# Nanobody substitutions at the interface with a high-potential iron-sulfur protein

The target is the high-potential iron-sulfur protein from Chitinibacteraceae.

Target sequence: MPTRRTFLLQTLPAASLAMVLARVVRAEDPLLAESDPDAIKLSYVADASKVDKARHPSYAAGQRCDTCELYNPPANSATGACSLIKGKQVAGAGWCDQYVP

Starting nanobody (VHH) binder, numbered sequentially along the chain: EVQLVESGGGLVQPGGSLRLSCAASGFTFSIYVMSWVRQAPGKGLEWVADIFLKGNLIYYVDSVKGRFTISRDNAKKSLYLQMNSLRAEDTAVYYCARNSQDFGSDEYFDHRGQGTLVTVSS

Modelled complex:
Amino acid sequence: MPTRRTFLLQTLPAASLAMVLARVVRAEDPLLAESDPDAIKLSYVADASKVDKARHPSYAAGQRCDTCELYNPPANSATGACSLIKGKQVAGAGWCDQYVP
Amino acid sequence: EVQLVESGGGLVQPGGSLRLSCAASGFTFSIYVMSWVRQAPGKGLEWVADIFLKGNLIYYVDSVKGRFTISRDNAKKSLYLQMNSLRAEDTAVYYCARNSQDFGSDEYFDHRGQGTLVTVSS
């Protein structure tokens, strides 16, 4: 979580030093919750087996984030980045209505 | 090379209509969220509309809702903006823009065209 240098022009108390230890690593971004507005607008679920086929008739078995062209996981990870979501990871076993084979 | 070429701008009277087109080439159009953005004289860029990959998820800035319709044709690699009930404040250069897929980028758009001028005036 590096921010701009604006705060470096001020006296740095010990509490500020502890906050500087946070490193930006995209693989450790938080997991997208199904209740998140970004998830809701994409009809995202963290488990593709729970997709409601009546609401999503285009869903087919095998459609998962980890088979989607827009998915980019770290090696050997059950979660990864999605090009449609900034700042959060998605479950590789998940699904959304913008799936690209 | 990524190319986005806008067309269809012109001079219209208030209440008139125009249809903008954007021809895309040099990338896989069907996997990008596409946008229209505009720049009024002396102003910064204003986002107008987004359309997602399948054309079924669409968002507009409040000032154009009910008047503008964004659409896309993935087979023709084309983006469109139908503008109805035009107002003087819609006068701007309109740009076709491709949303960034770079996970580490702060920018929403990584490419835009040269723009097409829309002038709404009596």

Every structure and every effect on binding described here is computed, not measured in an experiment.

## CDR3 and the target loop around Ser83

In trial 1, after Q101G in CDR3, the binder is predicted to have about the same affinity as the starting design. Its Gln101 rests against target Ser83, which glycine only grazes. The binder also shifts, and its Ser100 gains a backbone hydrogen bond to target Lys86. That bond may offset the lost packing, or the glutamine side chain may contribute little. The starting design remains the current lead.

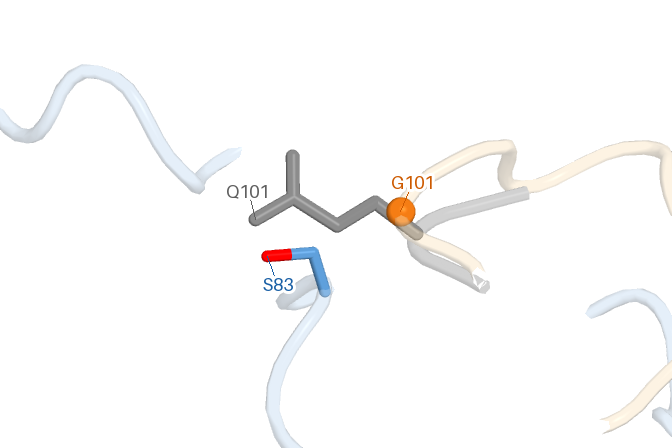
Q101G beside target Ser83, with the old binder overlaid on the new pose, the old side chain in gray, the new residue in orange and the target in blue. Each close-up shows one of several predicted models, with close polar atoms joined by dashes; some don't hold up in repeat predictions, and the text doesn't count them.

Trial 2 combines Q101W and F103H, and predicted affinity is similar to that of the current lead. Before the change, binder Gln101 meets target Ser83, while binder Phe103 lies against target Asn72, Ala81, Cys82 and Ser83. The variant cannot be placed reliably on the target, so its contacts offer no explanation for the tie. Neither substitution is kept.

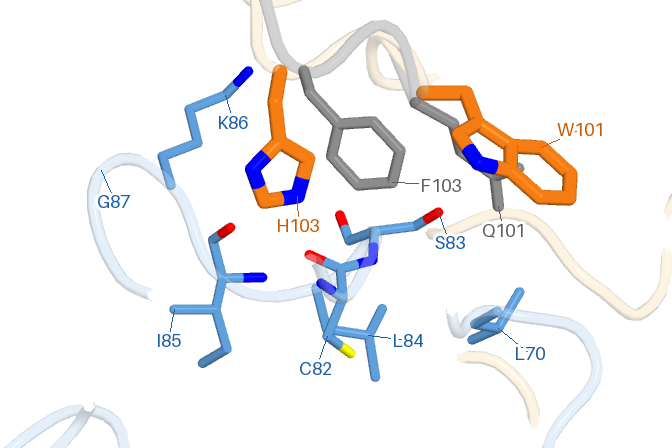
Q101W and F103H overlaid on the earlier pose, near target Leu70 and the stretch from Cys82 to Gly87.

## The CDR2 leucines

In trial 3, modelled binding after L53S is weaker. Binder Leu53 lightly touches target Leu70, Leu84, Gln98 and Val100, a mostly nonpolar group. No dependable pose emerges for the serine variant, but a small, polar side chain plausibly covers this patch less well than leucine does. Even a residue with sparse contacts can be costly to replace, and Leu53 stays.

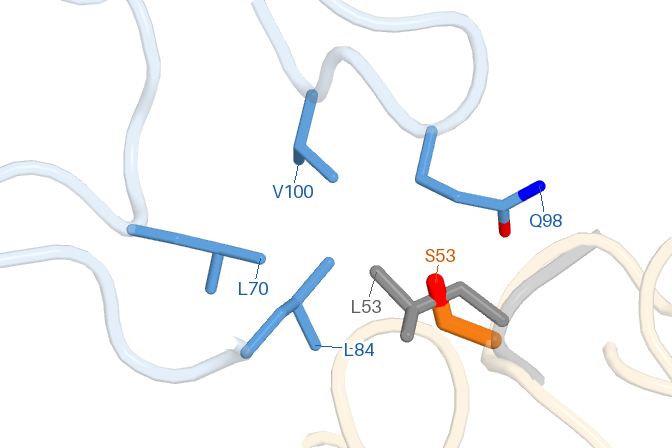
L53S overlaid on the earlier pose, among target Leu70, Leu84, Gln98 and Val100.

The L57E and E107D form of trial 4 is predicted to perform worse against the target than the current lead. Binder Leu57 brushes target Lys41, Leu42 and Gln98, whereas Glu107, in CDR3, has no consistent partner. A glutamate near a lysine might seem attractive, but the variant's placement is uncertain and gives no evidence of a salt bridge. Shielding the new charge from water could be costly, although the two substitutions cannot be judged separately. Both are dropped.

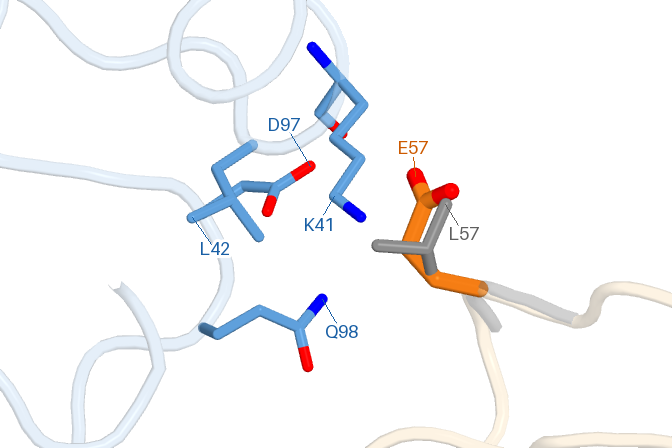
L57E overlaid on the earlier pose, near target Lys41, Leu42, Asp97 and Gln98.

After L53Y and F103R in trial 5, the binder is expected to lose affinity relative to the current lead. The first puts a bulkier ring where leucine skims the patch around target Leu70 and Leu84. The second puts a flexible, charged chain where phenylalanine covers target Asn72 and Ala81 through Ser83. Either could spoil the fit, and without a trustworthy pose the cause stays open. The current lead is unchanged.

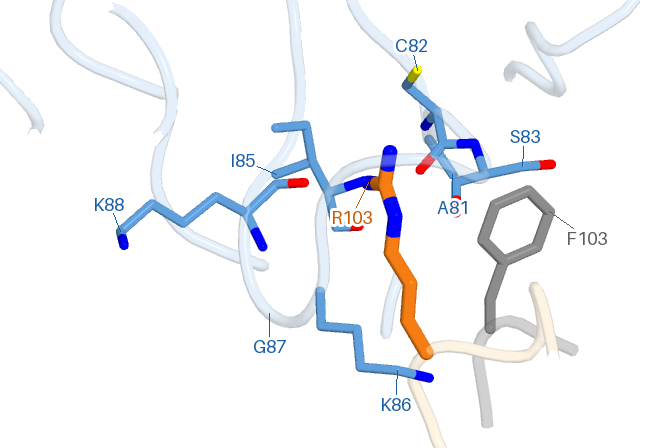
F103R overlaid on the earlier pose, beside target residues including Ala81, Ser83, Lys86 and Lys88.

## The binder loops facing target Lys86 and Gln98

Trial 6 pairs S100N with G104D in CDR3, and the variant's computed affinity is higher than the current lead's. Binder Ser100 only grazes target Lys86, whereas Asn100 forms a backbone hydrogen bond to it. Binder Gly104 has no lasting contact, and Asp104 just reaches target Val24.

The pose also moves. Binder Asp102 gains its own backbone hydrogen bond to target Lys86, and binder Ile31 and Leu53 settle against target Leu70 and Leu84, respectively. Binder Phe103 leaves target Asn72, Cys82 and Ser83. The benefit may come from this overall reseating, and neither substitution can claim it alone. Both pass into the new current lead.

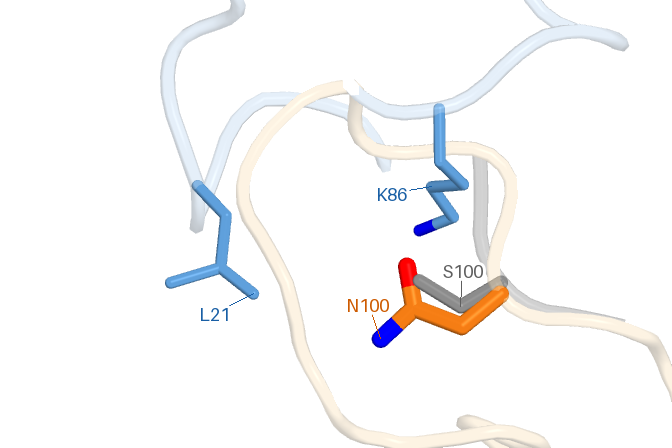
S100N near target Leu21 and Lys86, with the old binder overlaid on the new pose.

In trial 7, predicted binding after K54I and N99D is much weaker. Lys54, in CDR2, lies against target Gln98, while Asn99, in CDR3, makes no regular contact with the target. Isoleucine branches close to the backbone and has no polar group, which may suit the surroundings of Gln98 poorly, and aspartate adds a charge that could disturb CDR3. No reliable pose is available to distinguish these ideas, and the pair is discarded.

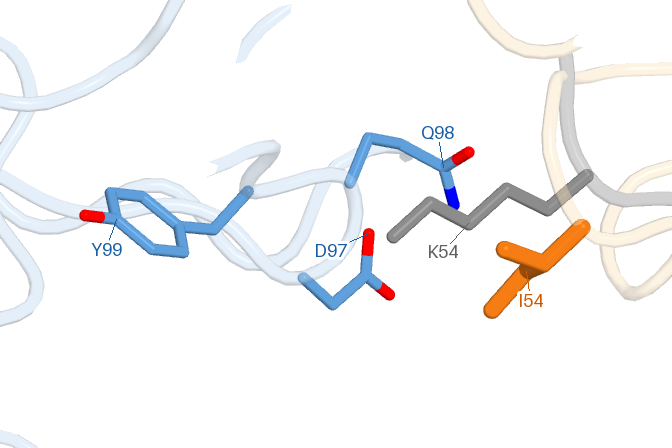
K54I beside target Asp97, Gln98 and Tyr99.

Trial 8 makes D102Y and Y108I in CDR3, and this form is modelled to perform worse than the current lead. Binder Asp102 has a backbone hydrogen bond to target Lys86, and binder Tyr108 leans on target Arg5. The new contacts are unresolved. A backbone bond can survive a change of side chain, but only if the loop holds its shape, so altered loop geometry is one possible cause and loss of the ring at 108 another. Neither change is retained.

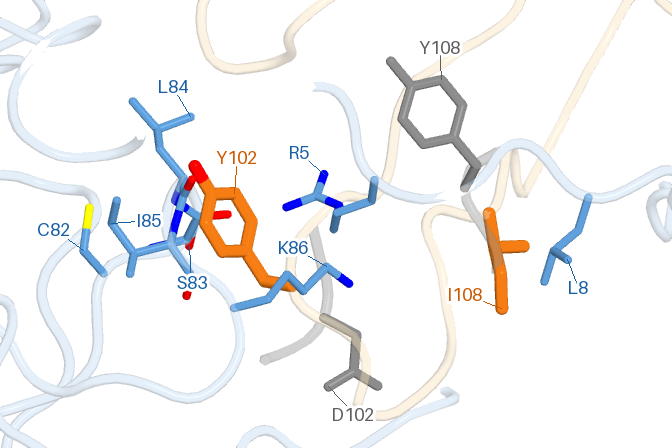
D102Y and Y108I overlaid on the earlier pose, with target Arg5, Leu8 and Cys82 through Lys86.

After L53D and D110E in trial 9, the binder shows a large predicted loss of affinity. In the current lead, Leu53 presses on target Leu84 and makes a backbone hydrogen bond to target Gln98, while Asp110 in CDR3 has no stable target contact. The variant has no well-defined pose. A carboxylate beside a nonpolar patch is a likely liability, in keeping with L53S, although D110E may share the blame. Both are rejected.

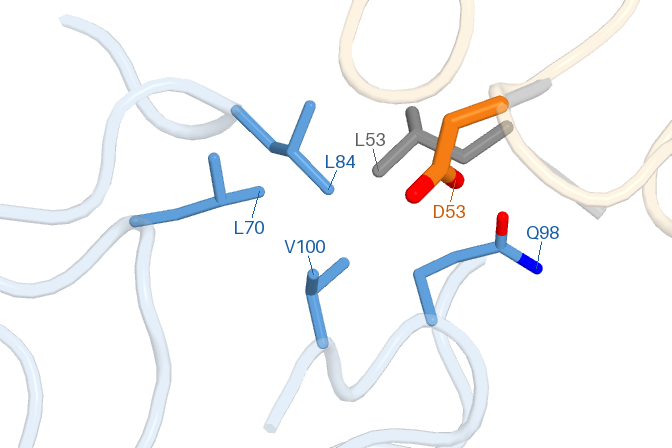
L53D overlaid on the earlier pose, among target Leu70, Leu84, Gln98 and Val100.

## CDR2 and the target helix at Lys41

The variant in trial 10 carries F52Y and Y59N, and its predicted affinity is higher than the current lead's. Binder Phe52 sits against target Lys41, Leu42 and Gln98. Tyrosine, the same ring with a hydroxyl added, preserves these contacts and gains a hydrogen bond to Lys41. Binder Asn59 largely gives up the contact that Tyr59 makes with that lysine, but the pose adjusts and binder Leu57 comes to rest on it.

Lysine offers both a hydrocarbon stem for packing and an amino group for hydrogen bonding, so tyrosine is a plausible match. The trial does not isolate F52Y, however, and both substitutions join the current lead.

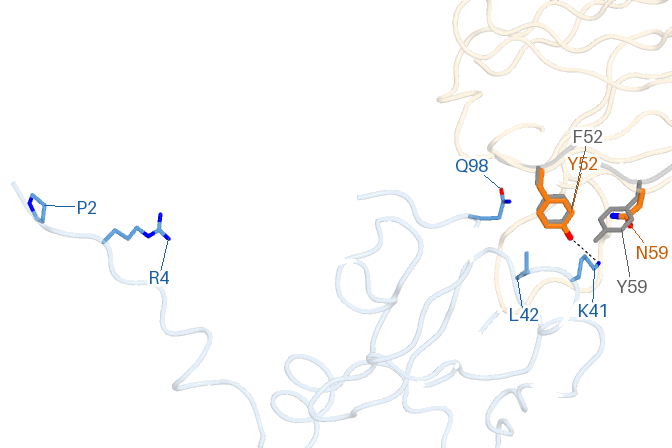
F52Y and Y59N with target Pro2, Arg4, Lys41, Leu42 and Gln98.

In trial 11, computed binding after L57V is about the same. The shorter valine still lies against target Lys41. As the pose shifts, binder Ile31 meets target Val100, binder Leu53 packs against target Gln98, and binder Asn56 hydrogen-bonds to target Asp97. Meanwhile, binder Phe103 loses target Asp29, Gly87 and Lys88. The gains and losses appear to cancel, and the current lead keeps Leu57.

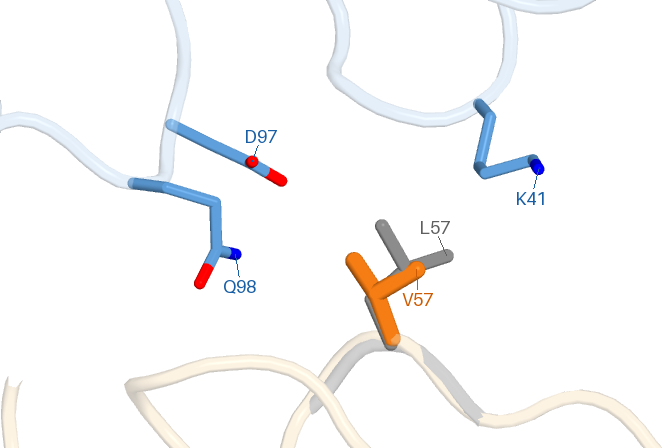
L57V near target Lys41, Asp97 and Gln98, with the old binder overlaid on the new pose.

The N59Y and F103Y form of trial 12 is predicted to perform on a par with the current lead. In a shifted pose, binder Tyr59 regains its packing against target Lys41. Binder Tyr103 keeps phenylalanine's contacts with target Asp29, Ala81, Gly87 and Lys88, reaches Arg23, and hydrogen-bonds to Asp29 and the Lys88 backbone. These additions bring no clear benefit, perhaps because the new bonds merely replace bonds to water. Neither substitution is adopted.

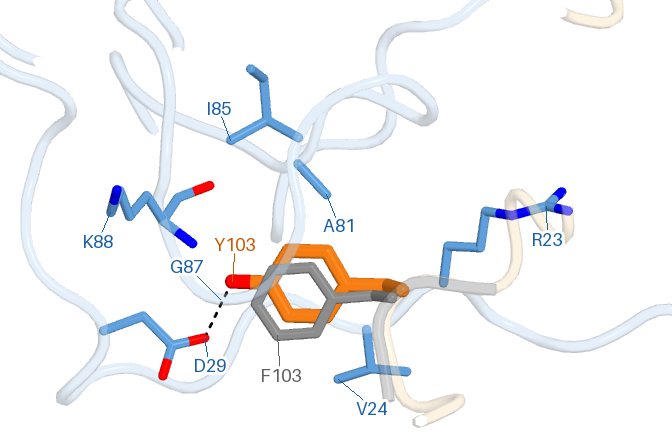
F103Y among target residues including Arg23, Asp29, Ala81, Gly87 and Lys88, with the old binder overlaid on the new pose.

## The target loops bearing Ser83 and Gln98

After Q101L in trial 13, the binder is expected to have less affinity than the current lead. Like glutamine, Leu101 contacts target Ser83, and it even adds a backbone hydrogen bond there. The binder moves, however: its Tyr52 loses packing against target Lys41, its Asn100 loses the bond to target Lys86, and its Phe103 parts from target Asp29. These scattered losses seem to outweigh the local gain, and Gln101 stays.

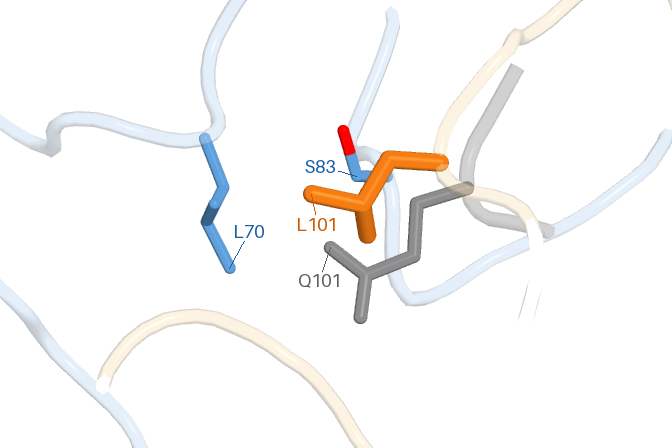
Q101L beside target Leu70 and Ser83, with the old binder overlaid on the new pose.

Trial 14 combines N100S and Q101R, and modelled affinity is far lower than the current lead's. Binder Ser100 lacks the backbone bond to target Lys86 and only brushes Ser83. Binder Arg101 lies against target Leu70 and Ser83 and hydrogen-bonds to the Glu69 backbone.

In the altered pose, binder Tyr52 gains target Leu84 and binder Phe103 gains target Asn72. Yet binder Ile31 and Leu53 come away from target Leu70 and Leu84, and binder Lys54 loses its backbone bond to target Gln98. Much of the seating gained in trial 6 is undone, which may explain the result. Both changes are set aside.

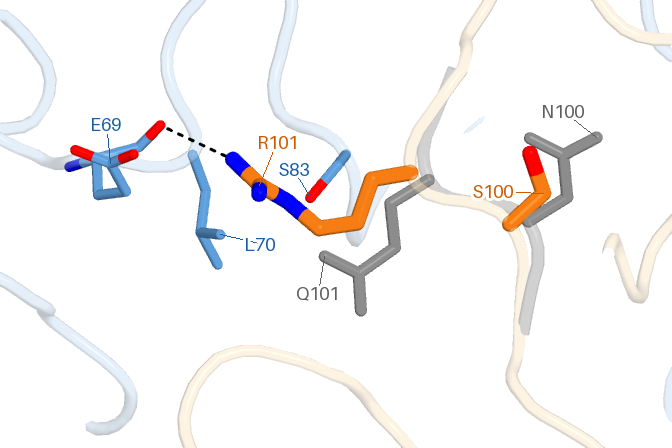
N100S and Q101R near target Glu69, Leu70 and Ser83, with the old binder overlaid on the new pose.

In trial 15, binding after L53N and Q101Y is predicted to be much weaker. Binder Leu53 covers target Leu70 and Leu84 and has a backbone bond to Gln98, while binder Gln101 rests on target Ser83. The variant's position cannot be established. Asparagine is close to leucine in size but polar, so the result fits a preference for an aliphatic side chain at 53, though the tyrosine may also contribute. The current lead stands.

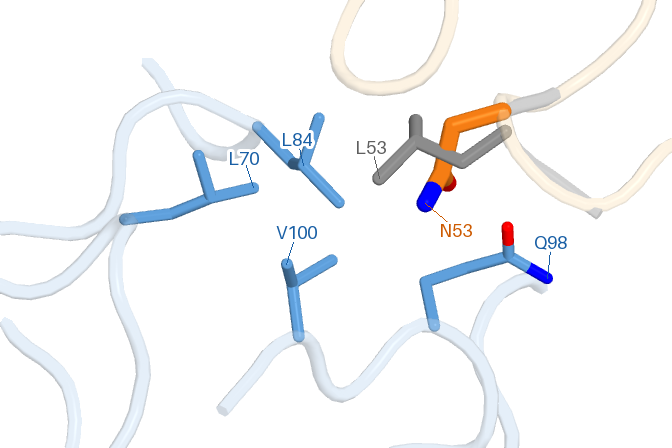
L53N overlaid on the earlier pose, among target Leu70, Leu84, Gln98 and Val100.

With D104E and S105Q in trial 16, the binder is computed to perform worse than the current lead. Its Asp104 has no persistent contact at this stage, whereas the longer Glu104 reaches target Val24. Its Gln105 turns serine's glancing contact with target Lys86 into a backbone hydrogen bond. But the pose changes, and binder Phe103 loses target Asp29, Gly87 and Lys88. Trial 11 tolerates that same loss, so the compensation may be poorer here. Neither substitution is kept.

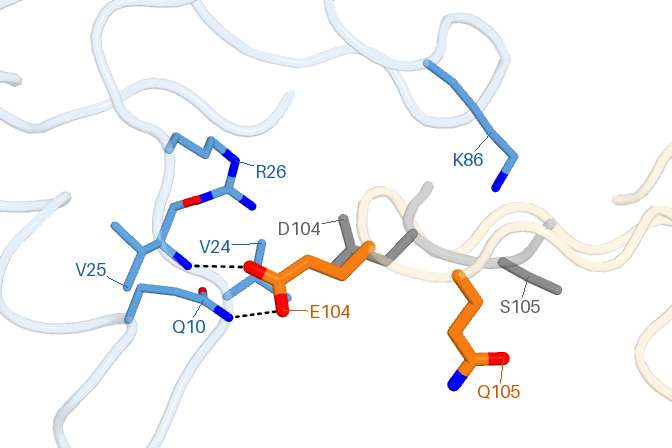
D104E and S105Q with target Gln10, Val24, Val25, Arg26 and Lys86.

After K54H in trial 17, the binder shows a large predicted gain in affinity over the current lead. Lys54, in CDR2, packs against target Gln98, makes a backbone hydrogen bond to it, and also bonds to the backbone of target Asp97. In a shifted pose, His54 keeps the Gln98 packing and bonds instead to the backbone of target Tyr99. A compact ring that can both pack and hydrogen-bond may suit this site better than flexible lysine or nonpolar isoleucine. Because K54H is made alone, the gain can be assigned to it, and it is kept.

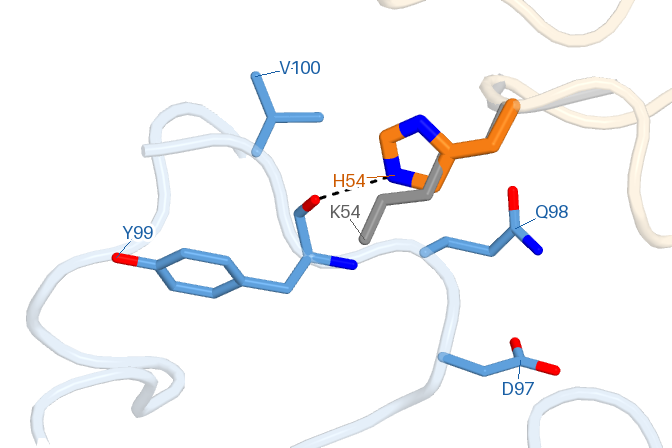
K54H beside target Asp97, Gln98, Tyr99 and Val100, with the old binder overlaid on the new pose.

## The interface as a whole

The best design in the series carries F52Y, K54H, Y59N, S100N and G104D. Its predicted binding is far better than that of the starting design, and its interface is modelled with moderate confidence.

Final sequence: EVQLVESGGGLVQPGGSLRLSCAASGFTFSIYVMSWVRQAPGKGLEWVADIYLHGNLINYVDSVKGRFTISRDNAKKSLYLQMNSLRAEDTAVYYCARNNQDFDSDEYFDHRGQGTLVTVSS

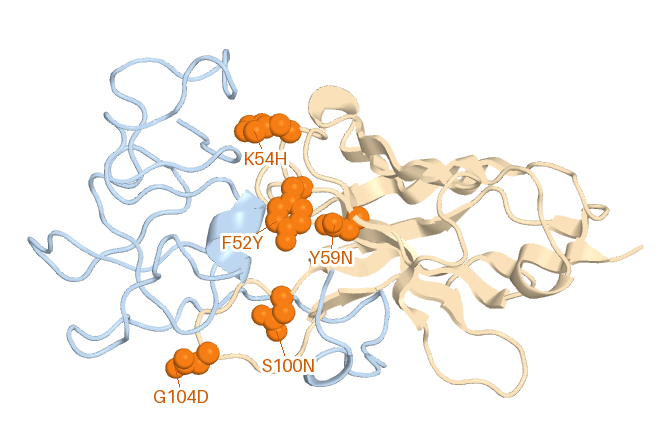
The whole final complex, with the target in pale blue, the binder in pale orange and the side chains that differ from the start as orange spheres.

In CDR2, the predictions favor leucine at 53, which covers target Leu70 and Leu84 alongside Ile31 of CDR1 on Leu70, and histidine at 54, against target Gln98 and the Tyr99 backbone. Tyrosine at 52, introduced together with Asn59, supplies a ring and a hydrogen bond for target Lys41, while binder Asn56 bonds to target Gln98. Position 57 accepts either leucine or valine.

In CDR3, they favor a loop that lets Asn100 and Asp102 form backbone bonds to target Lys86, with Gln101 on target Ser83. An aromatic ring at 103 spans the target surface around Asp29, Ala81, Gly87 and Lys88. The final model also shows binder Asp104 in a salt bridge with target Arg23, and binder Trp47 and Tyr108 against target Phe7, although no trial isolates these contacts.

The predictions argue against serine at 53 and leucine at 101. Paired substitutions add more tentative warnings against other polar or bulky residues at 53, isoleucine at 54, glutamate at 57 and arginine at 101 or 103. Overall, they favor keeping CDR2 and CDR3 seated together over adding a local contact at the expense of others.